The target is the bacterial ribonuclease VapC.

Target sequence: MAHARLRCSASASRTGQSRANHPRRPRRGPGRVSLYVDSSALLKRYIDEPGSAAAVEWLESDSDLITGRHTLVEVRRNLARLLRAPELARVKRAFGADLGSFGIVELDAATCELAATIAETSRVRSLDALHLGAAHRVGGSAIGFLTFDLLQAQAARALGFSVVGA

Starting binder: QLSRLEQLKLAKKLLEEGKAKGSVVEEDDEVYLLVAWFDDKGNFKGISLNYSKEEFEKFSKEEQEAINELIKLIKEIKKKQ

This is the structural model for those sequences.
């Protein structure tokens, strides 16, 4: 049965049901961890590049997958830049289906406020700061953070996230 | 490695010296607290804390006091801006 909890499956998922509009705290269960996925890491599932095998392994783990609402925009933009029809259409559909199984953090005023503080005090780009702010909204101390970007990894570690990928 | 209490006290000191930025969001019985700074080597550092009222009551009294002082300071700094 699909339910609002996050999953790492690209097929029918727990989030195919009524998703929590603002999942800030994933359900704690035996052997289950939340994993925040930044946009560049998720892109590696669809575009073969260094780190893709590792990214797919993490995305197919038994973690509850979470990302920010802006991941939709970032991934769609890169797919459109890198692919042509008919491959673009096929991959966009696969991405849309996969994203439907993620927990999504909305970029509301609270998320943006946290991200702004990060942006003022780190060297990451604004969109990267939004990923960190969104991850903080979900779980500030025990959440995993999947990234292959060294600067983003460094910032996430400084905030206490358990970084994987990089 | 600093304890949580030591991190809270460091964050407060850095905010008082104008060397850190902080934000606090209070929503639906939850608190989201963030203090971040560049250290002397240019490395990003910070403390992030996300808790419910129930979780707050489980912190030590020293941590509770440090958190409350930190939140008050963040709000005071924001009022001047």
């Amino acid at each position: 049965m699909a339910h609002a909890r996050l999953r790492c499956s690209a097929s029918a998922s727990r989030t195919g049901q009524s998703r929590a509009n603002h999942p800030r705290r994933p359900r704690r269960g035996p052997g289950r961890v939340s994993l925040y996925v930044d946009s560049s890491a998720l892109l590696k599932r669809y575009i073969d590049e260094p780190g893709s095998a590792a990214a797919v392994e993490w995305l197919e783990s038994d973690s509850d997958l979470i990302t920010g609402r802006h991941t939709l925009v970032e991934v769609r933009r890169n797919l459109a830049r890198l692919l042509r029809a008919p491959e673009l259409a096929r991959v966009k559909r696969a991405f849309g289906a996969d994203l439907g199984s993620f927990g999504i953090v909305e970029l509301d005023a609270a998320t943006c406020e946290l991200a702004a503080t990060i942006a003022e005090t780190s060297r990451v780009r604004s969109l990267d700061a939004l990923h960190l702010g969104a991850a903080h909204r979900v779980g500030g101390s025990a959440i995993g953070f999947l990234t292959f970007d060294l600067l983003q990894a460094q910032a996430a570690r400084a905030l206490g996230f358990s970084v994987v990928g990089a | 490695q600093l304890s949580r209490l030591e991190q809270l006290k460091l964050a407060k000191k850095l905010l008082e010296e104008g060397k850190a930025k902080g934000s606090v969001v209070e929503e639906d019985d939850e608190v989201y607290l963030l203090v971040a700074w560049f250290d002397d080597k240019g490395n990003f550092k910070g403390i992030s804390l996300n808790y419910s009222k129930e979780e707050f009551e489980k912190f030590s009294k020293e941590e509770q006091e440090a958190i409350n002082e930190l939140i008050k300071l963040i709000k005071e700094i924001k009022k001047k801006q």

All structures and binding outcomes here were predicted by a computer model rather than measured.

The first candidate, K45V/Y51D, was expected to reduce affinity sharply. In the starting binder, K45 had only grazed target A158, and Y51 target R25. After the changes, the model could not place the binder reliably, a loss those faint contacts did not explain.

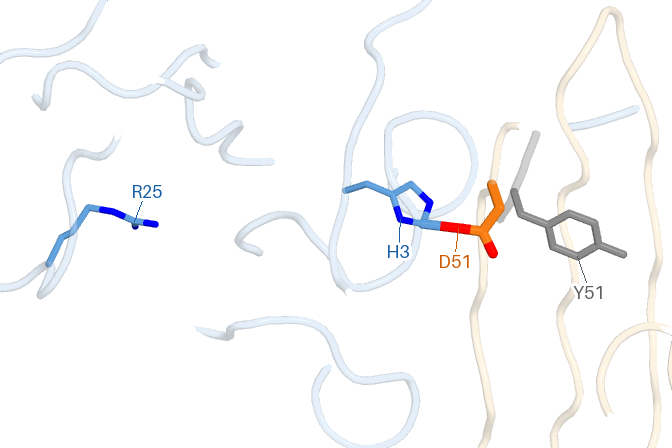
Y51D near target H3 and R25, with the old side chain in gray, the new one in orange and target residues in blue. Here and below, any dashes link polar atoms that lie close in one sampled model; the text goes by what most predictions agree on, which may be fewer bonds.

With F38R/G46F, predicted affinity fell steeply, and no reliable complex emerged. The binder's F38 had rested against target T121, S122 and R123, while G46 brushed target A158 and L159. Arginine may have been repelled by R123, or phenylalanine may have been too bulky for the glycine's place.

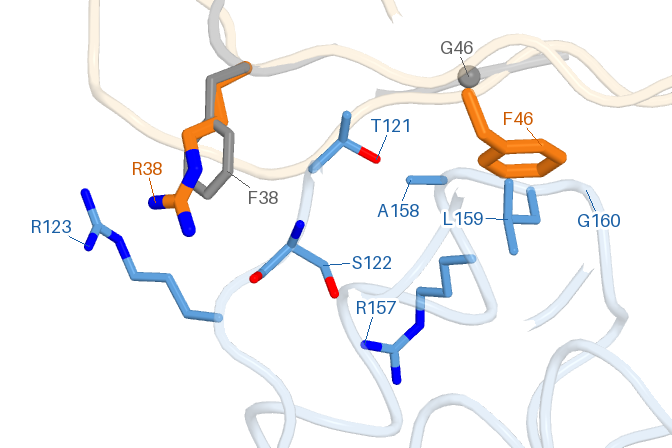
F38R/G46F overlaid on the earlier pose, near target T121–R123 and R157–G160.

E55R decreased predicted affinity. E55, on the binder's second helix, had formed a salt bridge with target R25, whereas arginine found no lasting partner. Reversing the charge probably removed a useful attraction, and the starting binder remained the template, the best design so far.

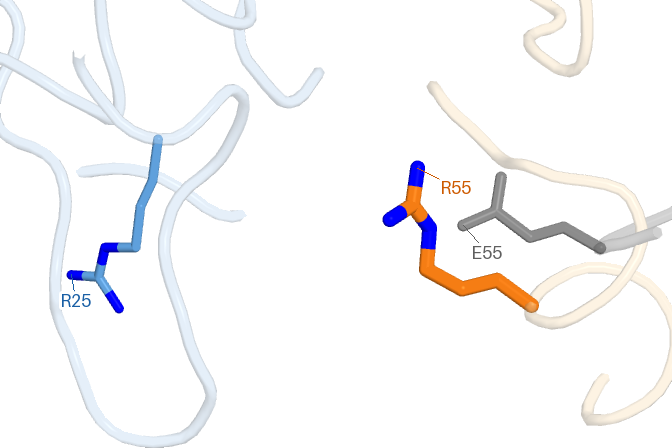
E55R with target R25.

A36G was expected to enhance affinity and became the new template. On the binder's second strand, A36 had leaned against target T121; glycine only skimmed T117 and T121. The backbone of binder F44 also gained a hydrogen bond to target Q154. Removing the methyl group may have let the sheet settle more comfortably against the target helix.

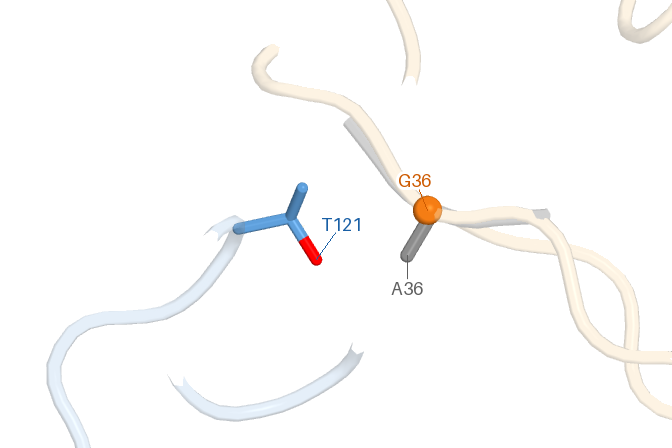
A36G beside target T121.

G46A left predicted affinity essentially unchanged, so the template stayed. On the third strand, glycine had grazed target A158, and alanine lightly touched L159 as well. Hydrogen bonds from binder F44 to target Q154 and from binder N50 to the backbone of target R137 disappeared at no evident net cost.

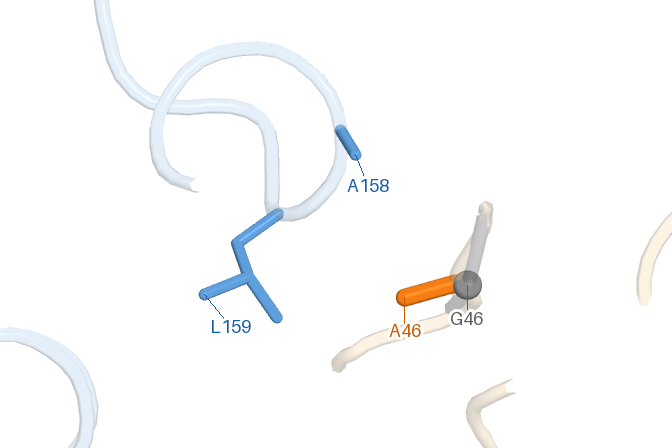
G46A near target A158 and L159, with the old binder overlaid on the new pose.

Predicted affinity decreased with E27D. Both acids, on the first strand, formed a salt bridge with target R137 and sat near the like charge of target D108. The shorter aspartate may have made that bridge less favorably. The binder's F44 and N50 lost the same hydrogen bonds as with G46A, so those losses alone were a poor explanation.

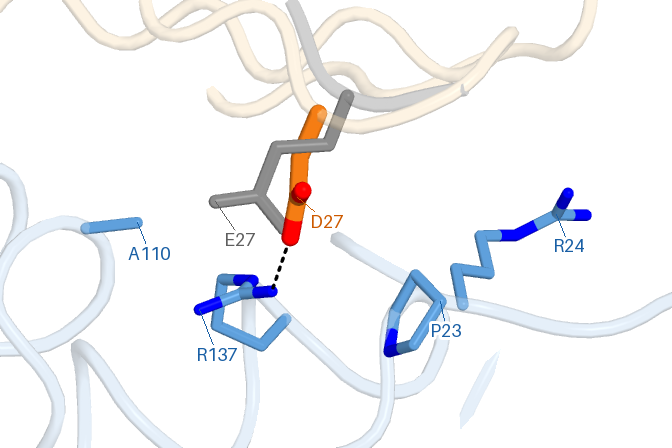
E27D among target P23, R24, A110 and R137.

L34R/G36H brought a large drop in predicted affinity and left the binder without a dependable placement. Its L34 had nestled against target L114, T117 and I118, with G36 close to T117 and T121. A charge on that largely hydrophobic patch and a ring in place of glycine were both plausible causes.

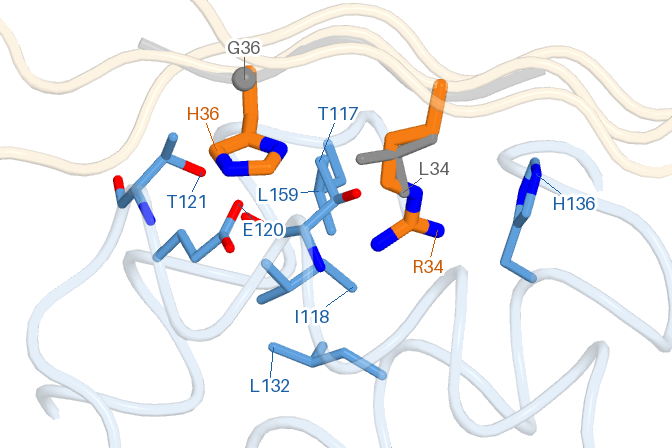
L34R/G36H overlaid on the earlier pose, near target T117, I118, T121 and H136.

F38Q/S52T increased predicted affinity, and both changes entered the template. Where the binder's phenylalanine had lain against target T121, S122 and R123, glutamine hydrogen-bonded to the backbone of T121. Binder position 52, in a loop, made no persistent target contact as serine or threonine. The new bond was the more visible explanation, though neither change was tested alone.

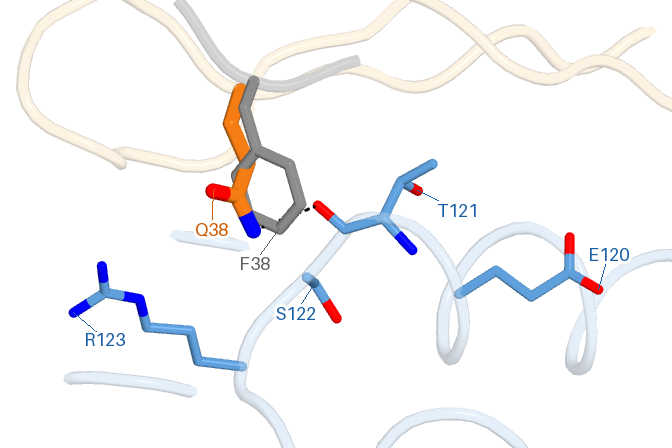
F38Q beside target E120, T121, S122 and R123.

K21N/S48N was expected to reduce affinity. The binder's K21 had rested against target E120 and T121; asparagine still touched T121 and hydrogen-bonded to E120. Binder N48 kept serine's contacts with target H136 and L159 and added a hydrogen bond to H136. These gains did not explain the decline, although losing a positive charge near E120 may have mattered.

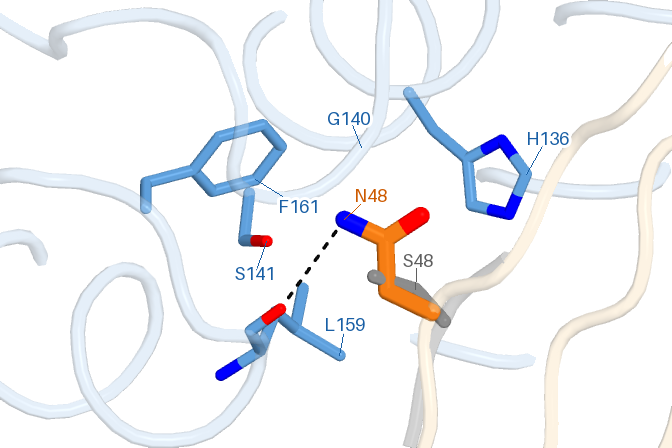
S48N among target H136, G140, S141, L159 and F161.

Predicted affinity plunged with L34T/F44N. The binder's L34 had reached target T117, I118 and L159, but threonine retained only T117. Binder F44 had spread across target T121, S122, A155, A158 and L159, whereas asparagine touched S122 and hydrogen-bonded to Q154 and the R123 backbone. The new polar bonds apparently could not repay the lost hydrophobic burial.

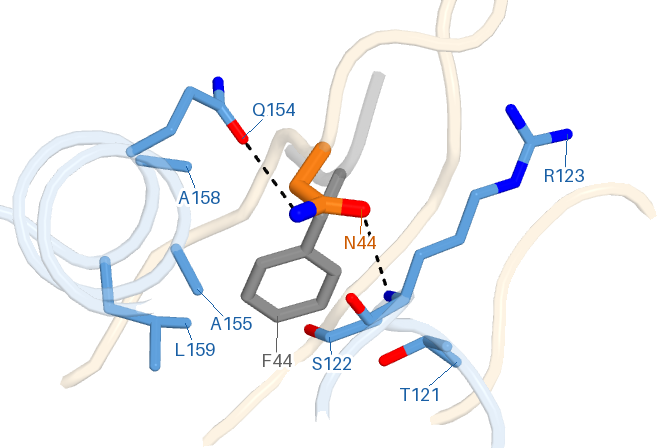
F44N among target T121–R123, Q154, A155, A158 and L159.

E30A/G46A raised predicted affinity and was adopted as the template. Binder position 30 had no lasting target contact before or after, and position 46 still only brushed target A158 and L159. The gains lay elsewhere in the binder: Y32 met target H136, L34 met L114, and N50 regained its bond to the R137 backbone, though K21 left E120. G46A alone had made little difference, hinting at a role for E30A, but that comparison used an earlier template.

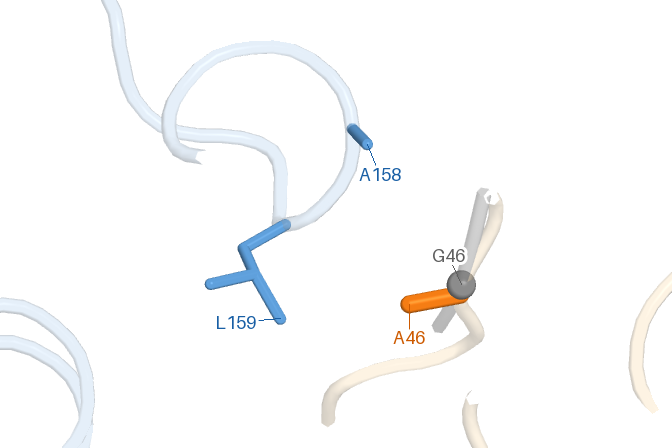
G46A beside target A158 and L159.

Y32H/N50R lowered predicted affinity. On the binder's second strand, histidine touched the same target residues as tyrosine: L114, H136 and R137. Binder N50, however, had hydrogen-bonded to the backbone of target H136, R137 and V138, while arginine merely lay against G139 and G140. Losing those bonds was a likely cause, although the smaller ring could also have contributed.

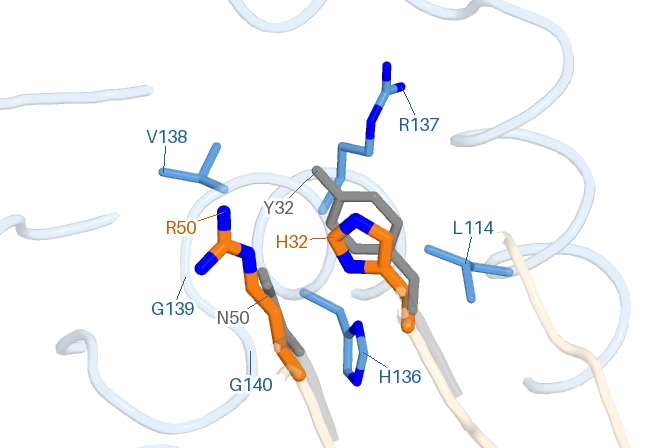
Y32H/N50R near target L114 and H136–G140.

Y32V, too, was expected to reduce affinity. Valine kept tyrosine's contacts with target L114 and H136 but no longer reached R137, and binder S23 lost its contacts with target E113. Together with the histidine candidate, this suggested that the position benefited from tyrosine's full size.

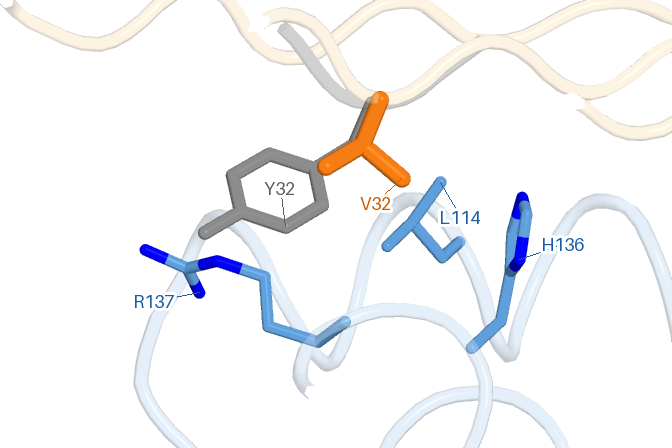
Y32V with target L114, H136 and R137.

L34Q caused a steep decrease in predicted affinity. Leucine had covered target L114, T117 and I118; glutamine touched L114, I118 and H136 and hydrogen-bonded to the L114 backbone. Burying a polar amide among hydrophobic side chains probably cost more than that bond returned. As a lone change, it gave direct support for leucine here.

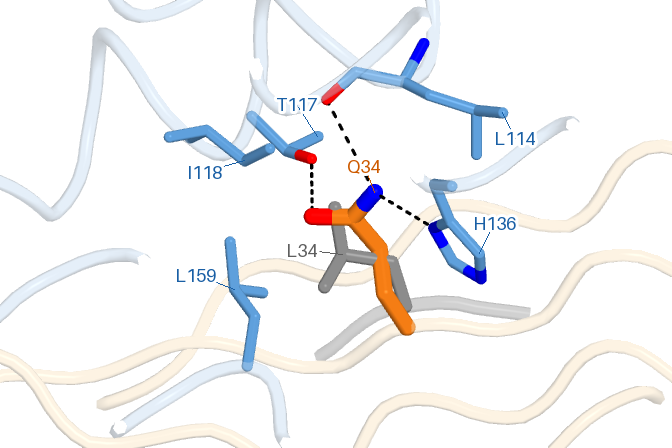
L34Q among target L114, T117, I118, H136 and L159.

L34E/L49K was expected to reduce affinity severely, and the model found no trustworthy arrangement for the complex. The binder lost its leucine against target L114, T117 and I118, along with L49, whose backbone had hydrogen-bonded to target H136. Burying glutamate was probably costly, in line with the other polar replacements of L34, but lysine's share remained unknown.

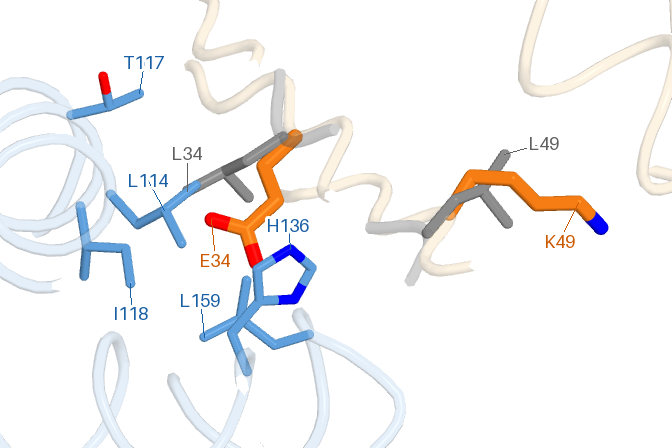
L34E/L49K overlaid on the earlier pose, near target L114, T117, I118, H136 and L159.

With W37N/S48Y, predicted affinity decreased. Binder position 37 only grazed target T121 as either residue. Binder S48 had hydrogen-bonded to target H136 and touched L159; tyrosine lay against H136, L159 and G160 and bonded to the L159 backbone. The binder shifted, its S23 losing hydrogen bonds to target E113 and its Y32 leaving H136. The bulky tyrosine may have displaced it, or losing tryptophan may have altered its sheet.

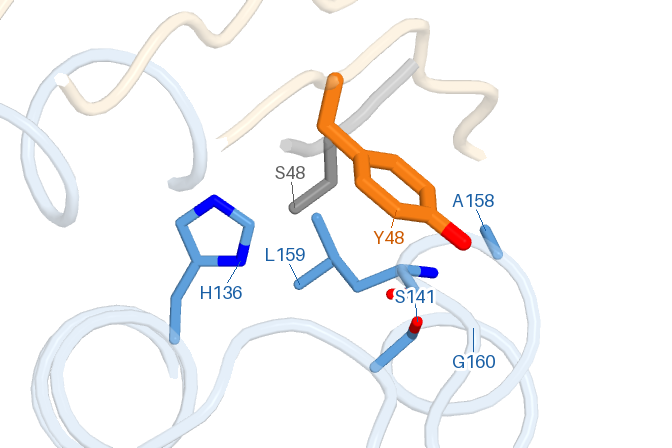
S48Y among target H136, S141 and A158–G160.

The best design overall combined E30A, A36G, F38Q, G46A and S52T. Its predicted affinity was far higher than the starting binder's, and its interface was modelled with confidence.

Final binder: QLSRLEQLKLAKKLLEEGKAKGSVVEEDDAVYLLVGWQDDKGNFKAISLNYTKEEFEKFSKEEQEAINELIKLIKEIKKKQ

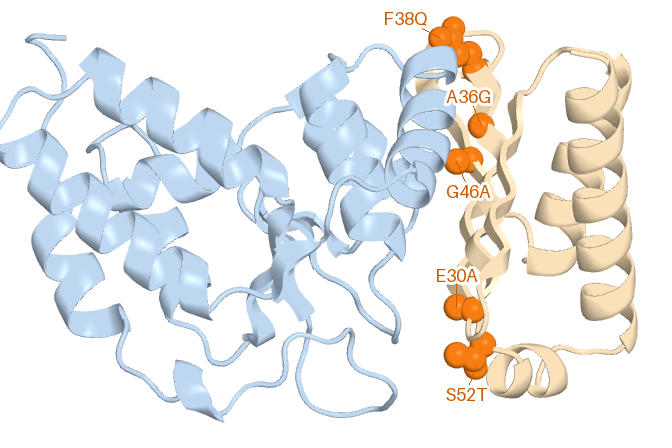
The final complex, with the target in pale blue, the binder in pale orange and side chains that differ from the start as orange spheres.

For this target, the predictions favored a binder sheet with hydrophobic anchors and selected polar contacts around them. The best-supported anchor was binder L34, against target L114, T117 and I118. Binder Y32 supplied a large ring across target L114, H136 and R137, and binder F44 covered the patch around target T121, A158 and L159, though it was never changed alone. Small residues suited binder positions 36 and 46: glycine at the former, glycine or alanine at the latter.

Among the binder's polar residues, the favored design kept E27 for target R137, Q38 for the target T121 backbone, a compact S48 beside target H136, and N50 for the backbone of target H136–V138. Its S23 and K78 also engaged target E113, but were untested. The predictions argued against polar or charged replacements for the anchors, extra bulk at binder positions 36, 46 and 48, shortening E27, and reversing the charge of E55. An added hydrogen bond was no guarantee of higher predicted affinity, especially when it came at the expense of hydrophobic contact.